# Antibody Fv substitutions against a Sulfurimonas periplasmic protein

The target is a periplasmic protein from Sulfurimonas, possibly a single domain of it.

Target sequence: MRNIIISALLATALIAVDYSNMSIQELKNHRGGVAPEDKSAFKAAMKAKMQALSPEERKIEKEEMHAFKASILSTTPEKIAEFEAKMKSLTPERKNALKTKMSSLSMEEKFAFKTKMISMTSQELVQRADELIKEKQVQIK

Starting Fv, numbered sequentially along each chain: VH: QVQLQQSGPELVRPGVSVKISCKGSGYFSSMSDIHWVKQSHAESLEWIGVIDPDTGKTNYNQKFKDKATMTVDISSSTAYLELARLTSEDSAIYYCARNSFILDAFDYWGQGTLVTVSS VL: DIVMTQTPKFLLVSAGDKVTITCKASQSIEEYLTWYQQKPGQSPKLLIYYAYIRYAGVPDRFTGSGYGTDFTFTISTVQAEDLAVYFCQQNYSGPFTFGGGTKVEIK

Predicted complex (target, then binder):
């Protein structure tokens, strides 16, 4: 048994997730599914794989990443205006919770988060903000 | 549609203060930070600072900390820039601009307020 | 403060020419670089954000590229209505500084 609960979590981390041995494509497939405590290791592995590419290959990967970011943030003034109207109904505390969450995210996660927020209803935004406020209060306690 | 309407031109003597207004419409007053920018001539833009219209919290460019005071009146959706102890070096066009939370860029600008300090 | 060095300061070109403007940051700003257009008598207008993403309604002849410290703005085939001053701005760290501008004239 010896630390079965801890060993089960550690065995999963030790066996299932070793980002340093993944190919660049395997790392790309894990994007968005990386646990918060693993983000530093994932980022280091991605950087190392990018540095190992030839200059031409690295340019291609950067262009693909830029295209991905652009597709996420490709939004019209009309959609932005709709989002701003929904945000107008939020309290300053709720607005700040959403801003704070976004500032803690990686660039790829920020783009995904912004896109999802644009698609949310006002009620969904309130619910998301209240979840974030509750999470912060639990962590402080 | 978002519009930022600024107060009209100011012609003042050295040593006085001036207070410029920037009134937002549409969706201006929600998540957007309000920035102020000085244009001394066609090729000189300087960032003065930013104010959160919901809380009134400010962050100033150190260069303007003793010159500029930013405030907001939430009930009227109006931001203000007050410039103190004016000199000829303060003669410029002053813009307010909205920073888009989504774009991280100034997507809307006021029409500008010309301040002229005559000797 | 992050210094933004923009070159050239002035371009006189013919309609149909390619315009290239560069902006160099004194330290890395990642992709937090914005390009504005200011036509005579007007306020600045957003063209490109995050170094390479065109704002809605901006024609595809306007492009941007770069990461870190070196950034490029291009007008592939300049038109008469493109007469303006162009500015870069970094949005990475306050104070959010501007480049010195590039005046583009069409002749």
């Amino acid at each position: 048994m010896r630390n079965i609960i801890i060993s089960a979590l550690l065995a999963t981390a030790l066996i299932a997730v070793d980002y340093s041995n993944m190919s660049i494509q395997e790392l790309k497939n894990h994007r968005g599914g990386v646990a918060p405590e693993d983000k530093s290791a994932f980022k280091a592995a991605m950087k190392a794989k990018m540095q190992a590419l030839s200059p031409e290959e690295r340019k291609i990967e950067k262009e693909e990443m830029h295209a991905f970011k652009a597709s996420i943030l490709s939004t019209t003034p009309e959609k932005i205006a709709e989002f701003e109207a929904k945000m107008k109904s939020l309290t300053p505390e709720r607005k700040n919770a959403l801003k704070t969450k976004m500032s803690s995210l990686s660039m790829e996660e920020k783009f995904a988060f912004k896109t999802k927020m644009i698609s949310m209803t006002s009620q969904e935004l309130v619910q998301r903000a209240d979840e974030l406020i509750k999470e912060k209060q639990v962590q402080i306690k | 549609q978002v519009q930022l309407q600024q107060s009209g031109p100011e012609l003042v003597r050295p040593g006085v203060s001036v207070k410029i207004s920037c009134k937002g419409s549409g969706y201006f007053s929600s998540m957007s930070d309000i920035h102020w920018v000085k244009q001394s001539h066609a090729e000189s833009l300087e960032w003065i600072g930013v104010i959160d219209p919901d809380t009134g919290k400010t962050n100033y460019n150190q260069k303007f900390k003793d010159k500029a005071t930013m405030t907001v009146d939430i009930s009227s959706s109006t931001a203000y820039l007050e410039l103190a102890r004016l000199t000829s070096e303060d003669s410029a066009i002053y813009y307010c601009a909205r920073n888009s939370f989504i774009l991280d860029a100034f997507d809307y600008w006021g029409q500008g307020t010309l301040v002229t300090v005559s000797s | 403060d992050i210094v933004m060095t923009q070159t050239p300061k002035f371009l006189l070109v013919s309609a149909g020419d390619k315009v290239t403007i560069t902006c160099k940051a004194s330290q890395s700003i990642e992709e937090y670089l914005t390009w504005y257009q200011q036509k005579p008598g007007q306020s600045p207008k957003l063209l490109i954000y995050y170094a390479y993403i065109r704002y809605a309604g901006v024609p595809d002849r306007f492009t941007g590229s770069g990461y870190g410290t070196d950034f490029t703005f291009t007008i592939s085939t300049v038109q008469a209505e493109d007469l303006a001053v162009y500015f870069c701005q970094q949005n990475y760290s306050g104070p959010f500084t501007f480049g010195g501008g590039t005046k583009v004239e069409i002749k």

No experiment stands behind the structures or outcomes described here; all are computed predictions.

## Step 1: VH Y27K and D54F

VH Tyr27 grazes the target's Ala81 and Glu84, while VH Asp54 forms a salt bridge with target Lys95. Together, the substitutions are a probable impairment to binding. The variant cannot be placed reliably on the target. Phenylalanine cannot pair with a lysine's charge as aspartate does, which may explain the loss, though Y27K could also contribute.

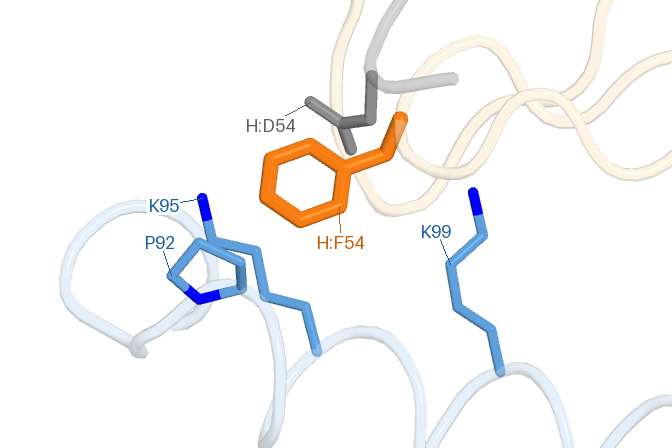
VH D54F near target Pro92, Lys95 and Lys99, with the old side chain gray, the new one orange and target residues blue. Here and below, any dashes link polar atoms that lie close in one sampled model; the description keeps to bonds found in a majority of the models.

## Step 2: VL I53F

VL Ile53, in CDR-L2, rests against target Ala70 and Leu73. The variant's predicted binding is about equivalent to that of the parent sequence, which is retained. The ring meets the same residues, while VL Tyr52 loses touch with target His66. Extra hydrophobic bulk appears to add little here.

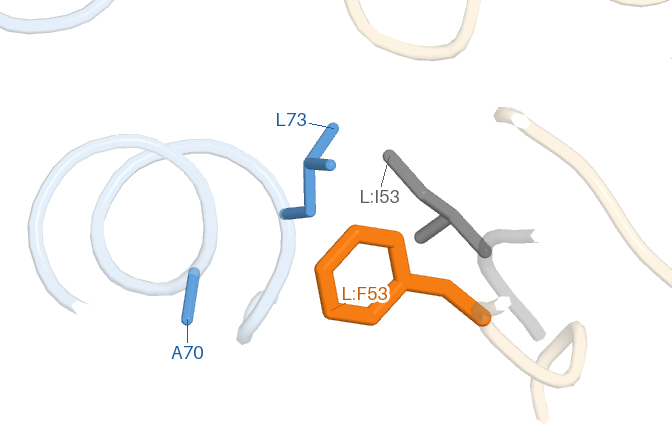
VL I53F beside target Ala70 and Leu73.

## Step 3: VH D104E

VH Asp104, in CDR-H3, forms a salt bridge with target Lys114. There is reason to expect that D104E makes binding stronger, and it is carried forward. Glutamate pairs with both Lys110 and Lys114, probably because its extra methylene extends the carboxylate's reach. VH Ser32 also gains a hydrogen bond to target Glu84, VL Tyr50 meets Met107, and VL Ile53 trades Leu73 for Phe111.

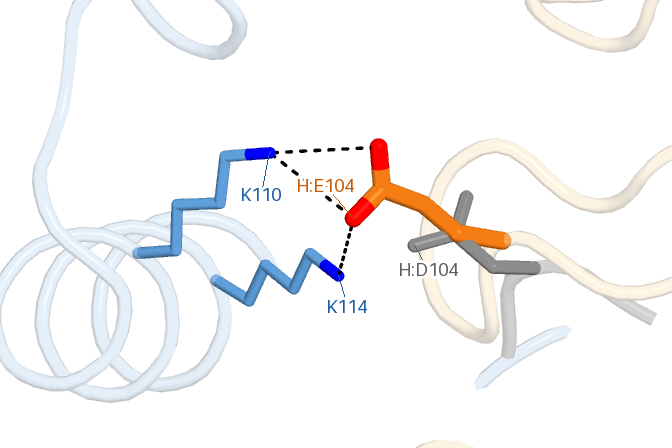
VH D104E with target Lys110 and Lys114.

## Step 4: VH S29D and VL Y52F

VH Ser29 makes a backbone hydrogen bond to target Lys95, and VL Tyr52 lies against His66 and Lys69. The predicted outcome is a gain of affinity, so both substitutions enter the parent sequence.

The binder shifts. VH Asp29 pairs with target Lys88, VL Phe52 settles against Arg31, Gly32 and Phe68, and VL Ile53 reaches Phe68 and Ile72. The salt bridges to Lys114 and Lys69 disappear, as does VL Tyr50's hydrogen bond to Lys114. Shedding the hydroxyl may suit the ring to its new surroundings, but this step cannot apportion the credit.

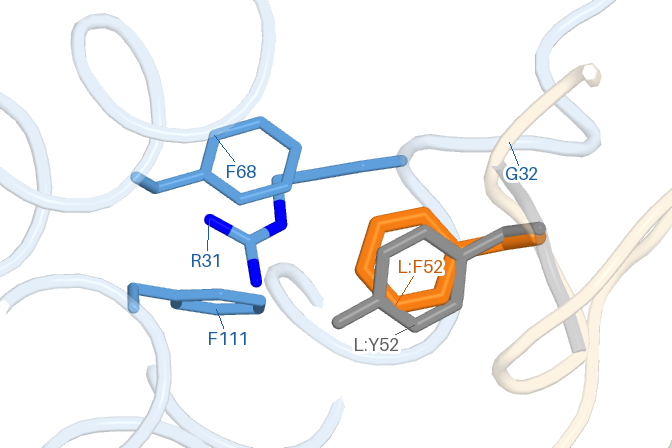
VL Y52F near target Arg31, Gly32, Phe68 and Phe111, with the old binder laid onto the new pose.

## Step 5: VH M31G and N99E

VH Met31 lies across target Met87, Lys95 and Lys99, with a backbone hydrogen bond to Lys99; VH Asn99 has no lasting target contact. With both substitutions in place, affinity is expected to be about unchanged, and neither is kept. In a shifted pose, VH Gly31 only brushes the methionine's former partners, and VH Glu99 finds no stable partner. VH Phe101 gains contact with Met87, perhaps offsetting lost CDR-H3 packing on Thr75 and Ile80.

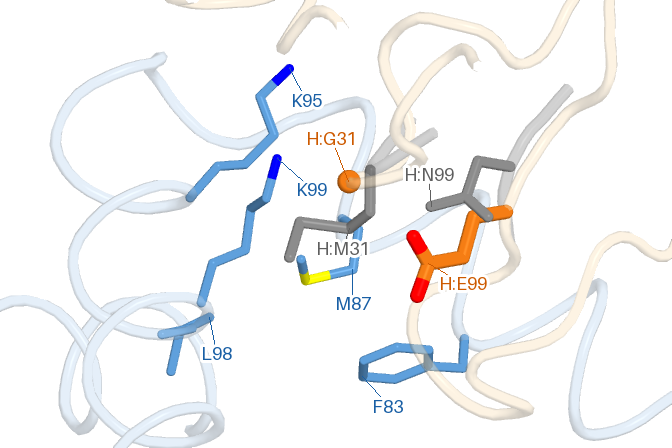
VH M31G and N99E, with target Phe83, Met87, Lys95, Leu98 and Lys99.

## Step 6: VH M31G

This step removes only the VH Met31 side chain that covers target Met87, Lys95 and Lys99. For binding it is a probable wash, and the parent sequence stands. VH Phe101 again reaches Met87, and VH Asp29 gains a backbone hydrogen bond to Lys95. The methionine seems dispensable because other residues compensate.

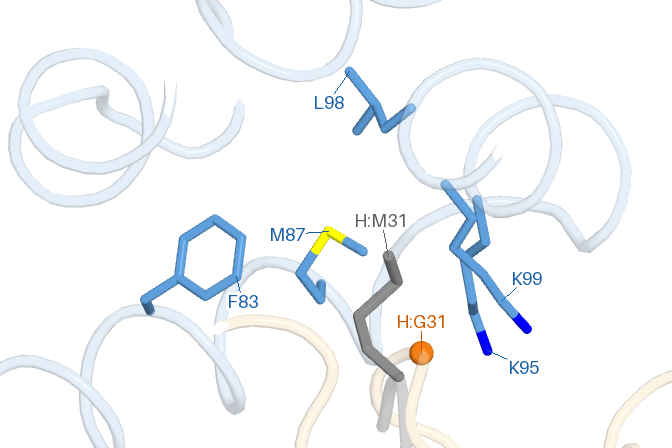
VH M31G near target Phe83, Met87, Lys95, Leu98 and Lys99.

## Step 7: VH S30L and D54E

VH Ser30 touches target Glu84, while VH Asp54 contacts Pro92 and pairs with Lys95. Against the parent sequence, predicted binding is far worse. The binder moves, and VH Leu30 has no stable contact, although VH Glu54 keeps the salt bridge. Leucine may be a poor neighbor for Glu84, or the longer acid may displace the binder. Preserving the charge pair is apparently not enough.

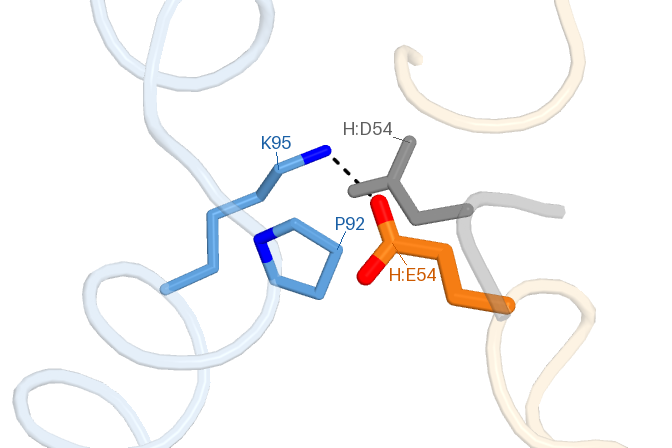
VH D54E with target Pro92 and Lys95.

## Step 8: VH S100T and VL E31G

VH Ser100 skims target Ile80, and VL Glu31 packs against Met107. There is reason to expect much weaker binding from this pair. In the altered pose, VH Thr100 only grazes Glu84 and VL Gly31 only grazes His66. VH Glu104 regains Lys114, but the Lys95 salt bridge and hydrogen bonds to Lys99 and Lys110 are lost. Missing support at Met107 is a plausible cause, as is the added branch in CDR-H3.

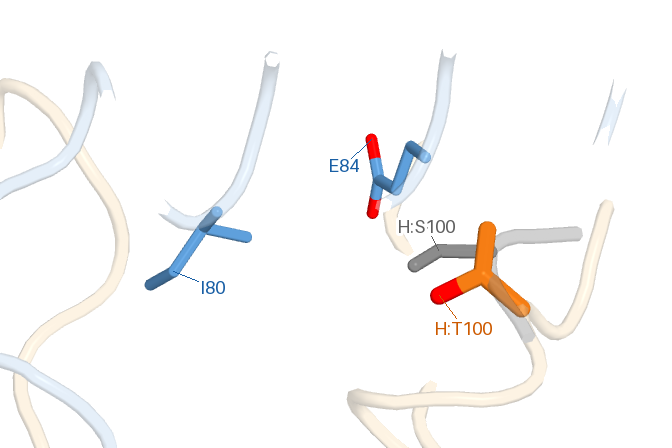
VH S100T near target Ile80 and Glu84.

## Step 9: VH M31A and I102S

VH Met31 covers target Met87, Lys95 and Lys99. VH Ile102 nestles among Thr75, Ile80, Phe83, Lys114 and Ile118, with a backbone hydrogen bond to Lys114. The predicted outcome is a large loss of affinity, and no dependable binding mode emerges. Since VH position 31 tolerates glycine, suspicion falls on I102S: a small polar side chain would leave this largely hydrophobic site unfilled.

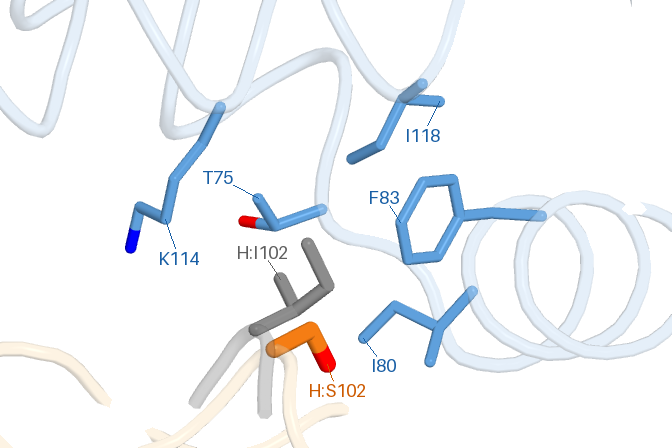
VH I102S among target Thr75, Ile80, Phe83, Lys114 and Ile118, with the variant laid onto the parent's pose.

## Step 10: VH M31S and VL F52W

VH Met31 again has target Met87, Lys95 and Lys99 as partners, while VL Phe52 sits against Arg31, Gly32 and Phe68. Once both are replaced, affinity is expected to be lower. VH Ser31 keeps Lys95 and the backbone bond to Lys99. VL Trp52 loses Arg31, and neighboring VL Ile53 loses Phe68. The indole may be too bulky, though its effect is not isolated.

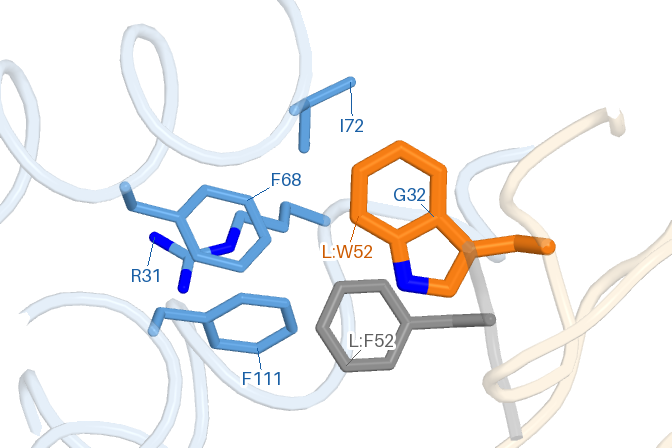
VL F52W near target Arg31, Gly32, Phe68, Ile72 and Phe111.

## Step 11: VH L103P and VL F52T

VH Leu103 leans on target Ile80, and VL Phe52 on Arg31, Gly32 and Phe68. The pair is a probable severe impairment, and the complex cannot be modelled with confidence. Proline could distort CDR-H3, while threonine cannot supply a ring's broad surface; either might suffice.

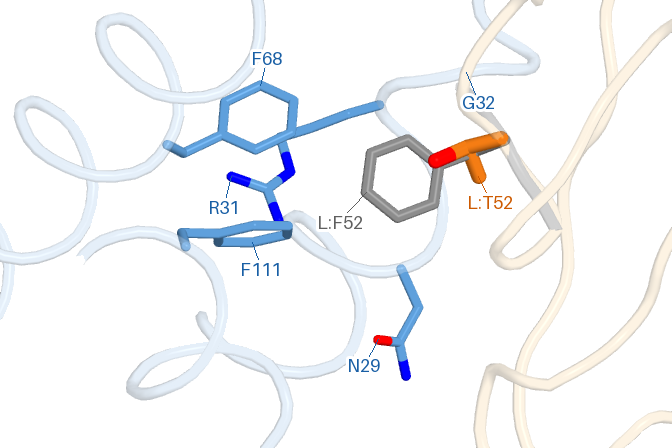
VL F52T near target Asn29, Arg31, Gly32, Phe68 and Phe111, with the variant laid onto the parent's pose.

## Step 12: VL E31D

VL Glu31, in CDR-L1, contacts target Met107. The variant's computed binding is far worse than that of the parent sequence. VL Asp31 forms a salt bridge with Lys69, but the binder shifts and CDR-H3 loses packing on Leu98, Thr75 and Ile80. The new charge pair evidently does not repay those losses. Together with step 8, this suggests that glutamate's length matters, since neither shorter residue holds Met107.

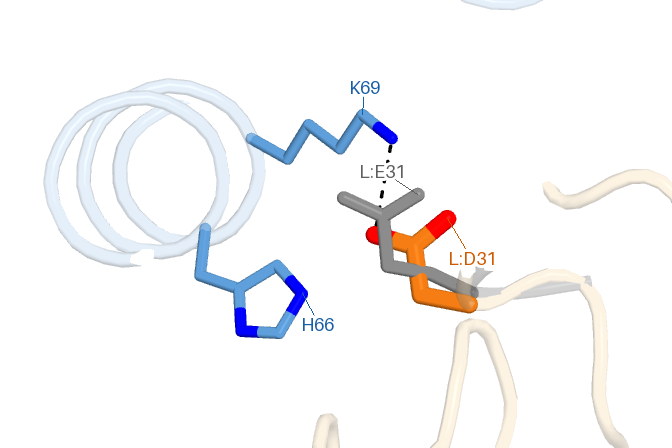
VL E31D near target His66 and Lys69, with the old binder laid onto the new pose.

## Step 13: VH S32I and VL Y50S

VH Ser32 lightly touches target Glu84, and VL Tyr50 covers Met107 and Phe111. There is reason to expect that these substitutions weaken binding. The pose changes: VH Ile32 has no lasting partner, VL Ser50 scarcely reaches Met107, and VL Phe52 leaves Phe68, although VH Glu104 recovers Lys114. Uncovering the hydrophobic patch is a likely cost, but S32I may share responsibility.

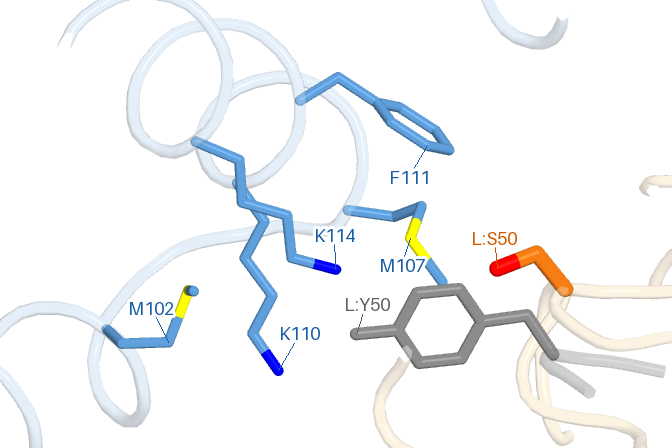
VL Y50S near target Met102, Met107, Lys110, Phe111 and Lys114.

## Step 14: VH D29S and M31G

VH Asp29 pairs with target Lys88, and VH Met31 spans Met87, Lys95 and Lys99. The predicted outcome is a gain of affinity, and both substitutions are carried forward.

The restored VH Ser29 makes a backbone-to-backbone hydrogen bond with Lys88 and a backbone bond to Lys95. VH Gly31 makes only light contact, and VH Phe101 reaches Met87. M31G alone is neutral in step 6, so the gain points to serine, at least alongside glycine, perhaps because CDR-H1 sits more snugly. This also suggests that VL Y52F drives the gain in step 4.

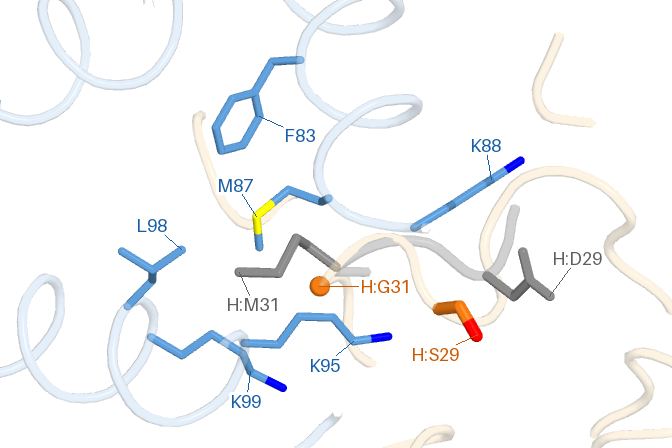
VH M31G and D29S near target Phe83, Met87, Lys88, Lys95, Leu98 and Lys99.

## Step 15: VH S32A and VL Y32K

VH Ser32 grazes target Glu84, while VL Tyr32 lies against Met107 and hydrogen-bonds to Lys110. With these substitutions, affinity is expected to be much lower. VH Ala32 still grazes Glu84, but VL Lys32 puts a positive charge beside Lys110, and VH Asp52 loses its salt bridge to Lys99. Repulsion and the missing ring probably account for much of the drop.

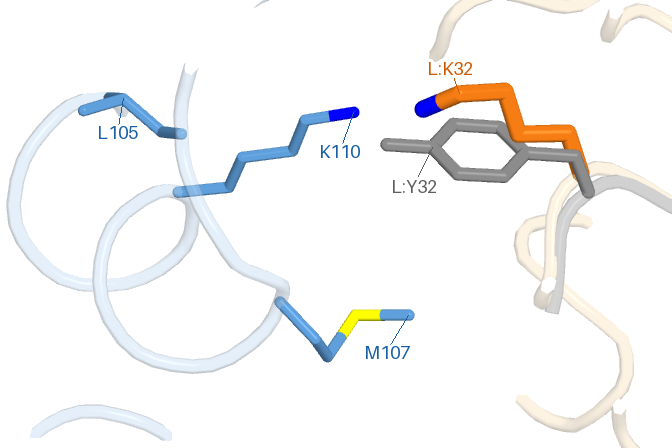
VL Y32K near target Leu105, Met107 and Lys110.

## Step 16: VH S32A and VL G94Y

VH Ser32 has only its faint contact with target Glu84, and VL Gly94, in CDR-L3, has no persistent partner. The pair is a probable impairment. Neither new side chain engages the target steadily, so direct contacts do not explain the result. The effect may be indirect: VH Phe101 trades Met87 for Met117, and the salt bridge from VH Asp52 to Lys99 disappears, as in the other S32A variant.

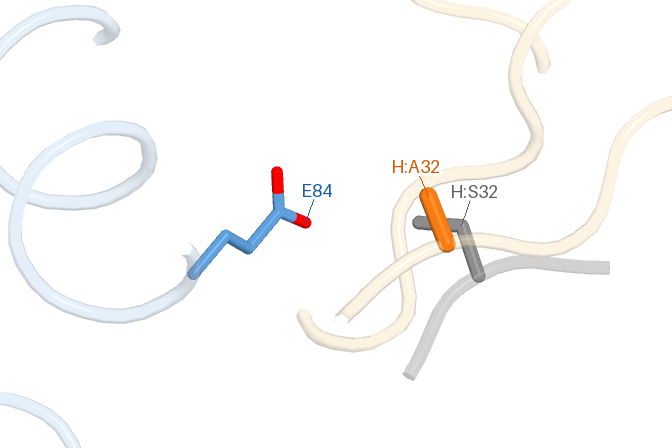
VH S32A near target Glu84.

## The resulting Fv

The best design is that of step 14, which differs from the start by VH M31G, VH D104E and VL Y52F. Its predicted binding is far better than the starting Fv's, and its modelled interface is moderately confident.

Final sequence: VH: QVQLQQSGPELVRPGVSVKISCKGSGYFSSGSDIHWVKQSHAESLEWIGVIDPDTGKTNYNQKFKDKATMTVDISSSTAYLELARLTSEDSAIYYCARNSFILEAFDYWGQGTLVTVSS VL: DIVMTQTPKFLLVSAGDKVTITCKASQSIEEYLTWYQQKPGQSPKLLIYYAFIRYAGVPDRFTGSGYGTDFTFTISTVQAEDLAVYFCQQNYSGPFTFGGGTKVEIK

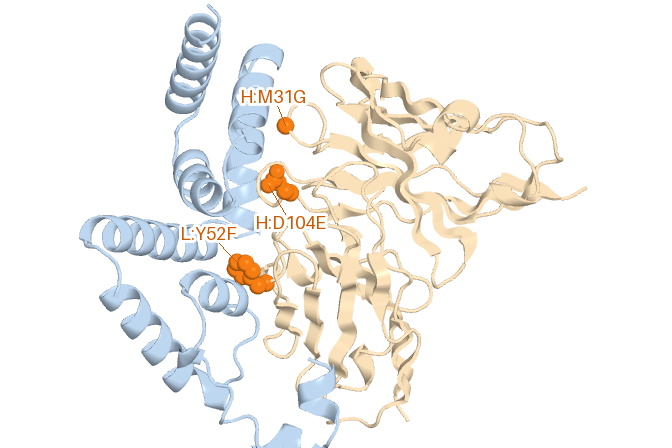
The whole final complex, with the target pale blue, the binder pale orange and side chains that differ from the start as orange spheres.

## What the target wants from a binder

The predictions favor a hydrophobic CDR-H3 tip on the target's helices. VH Phe101 covers Phe83, Met87, Leu98 and Met102, VH Ile102 fits among Ile80, Phe83 and Ile118, and VH Leu103 adds to the cover of Ile80.

Around that core, they favor acids facing lysines: VH Asp54 for Lys95, VH Asp33 and Asp52 for Lys99, and the longer VH Glu104 for Lys110. VH Arg98 complements target Glu84. CDR-H1 fares best with small residues, its backbone at VH Ser29 bonding near Lys88 and Lys95.

In VL, the favored arrangement has Glu31, Tyr32 and Tyr50 around target Met107, with Tyr50 also on Phe111. A phenylalanine at VL 52 and a hydrophobic residue at VL 53 cover the Phe68 region.

The predictions argue against shortening VL Glu31. On evidence from paired substitutions, they also disfavor small polar residues at the hydrophobic contacts, proline at VH 103, tryptophan at VL 52 and a positive charge beside target Lys110. A new salt bridge is a poor trade when it comes at the expense of CDR-H3 packing.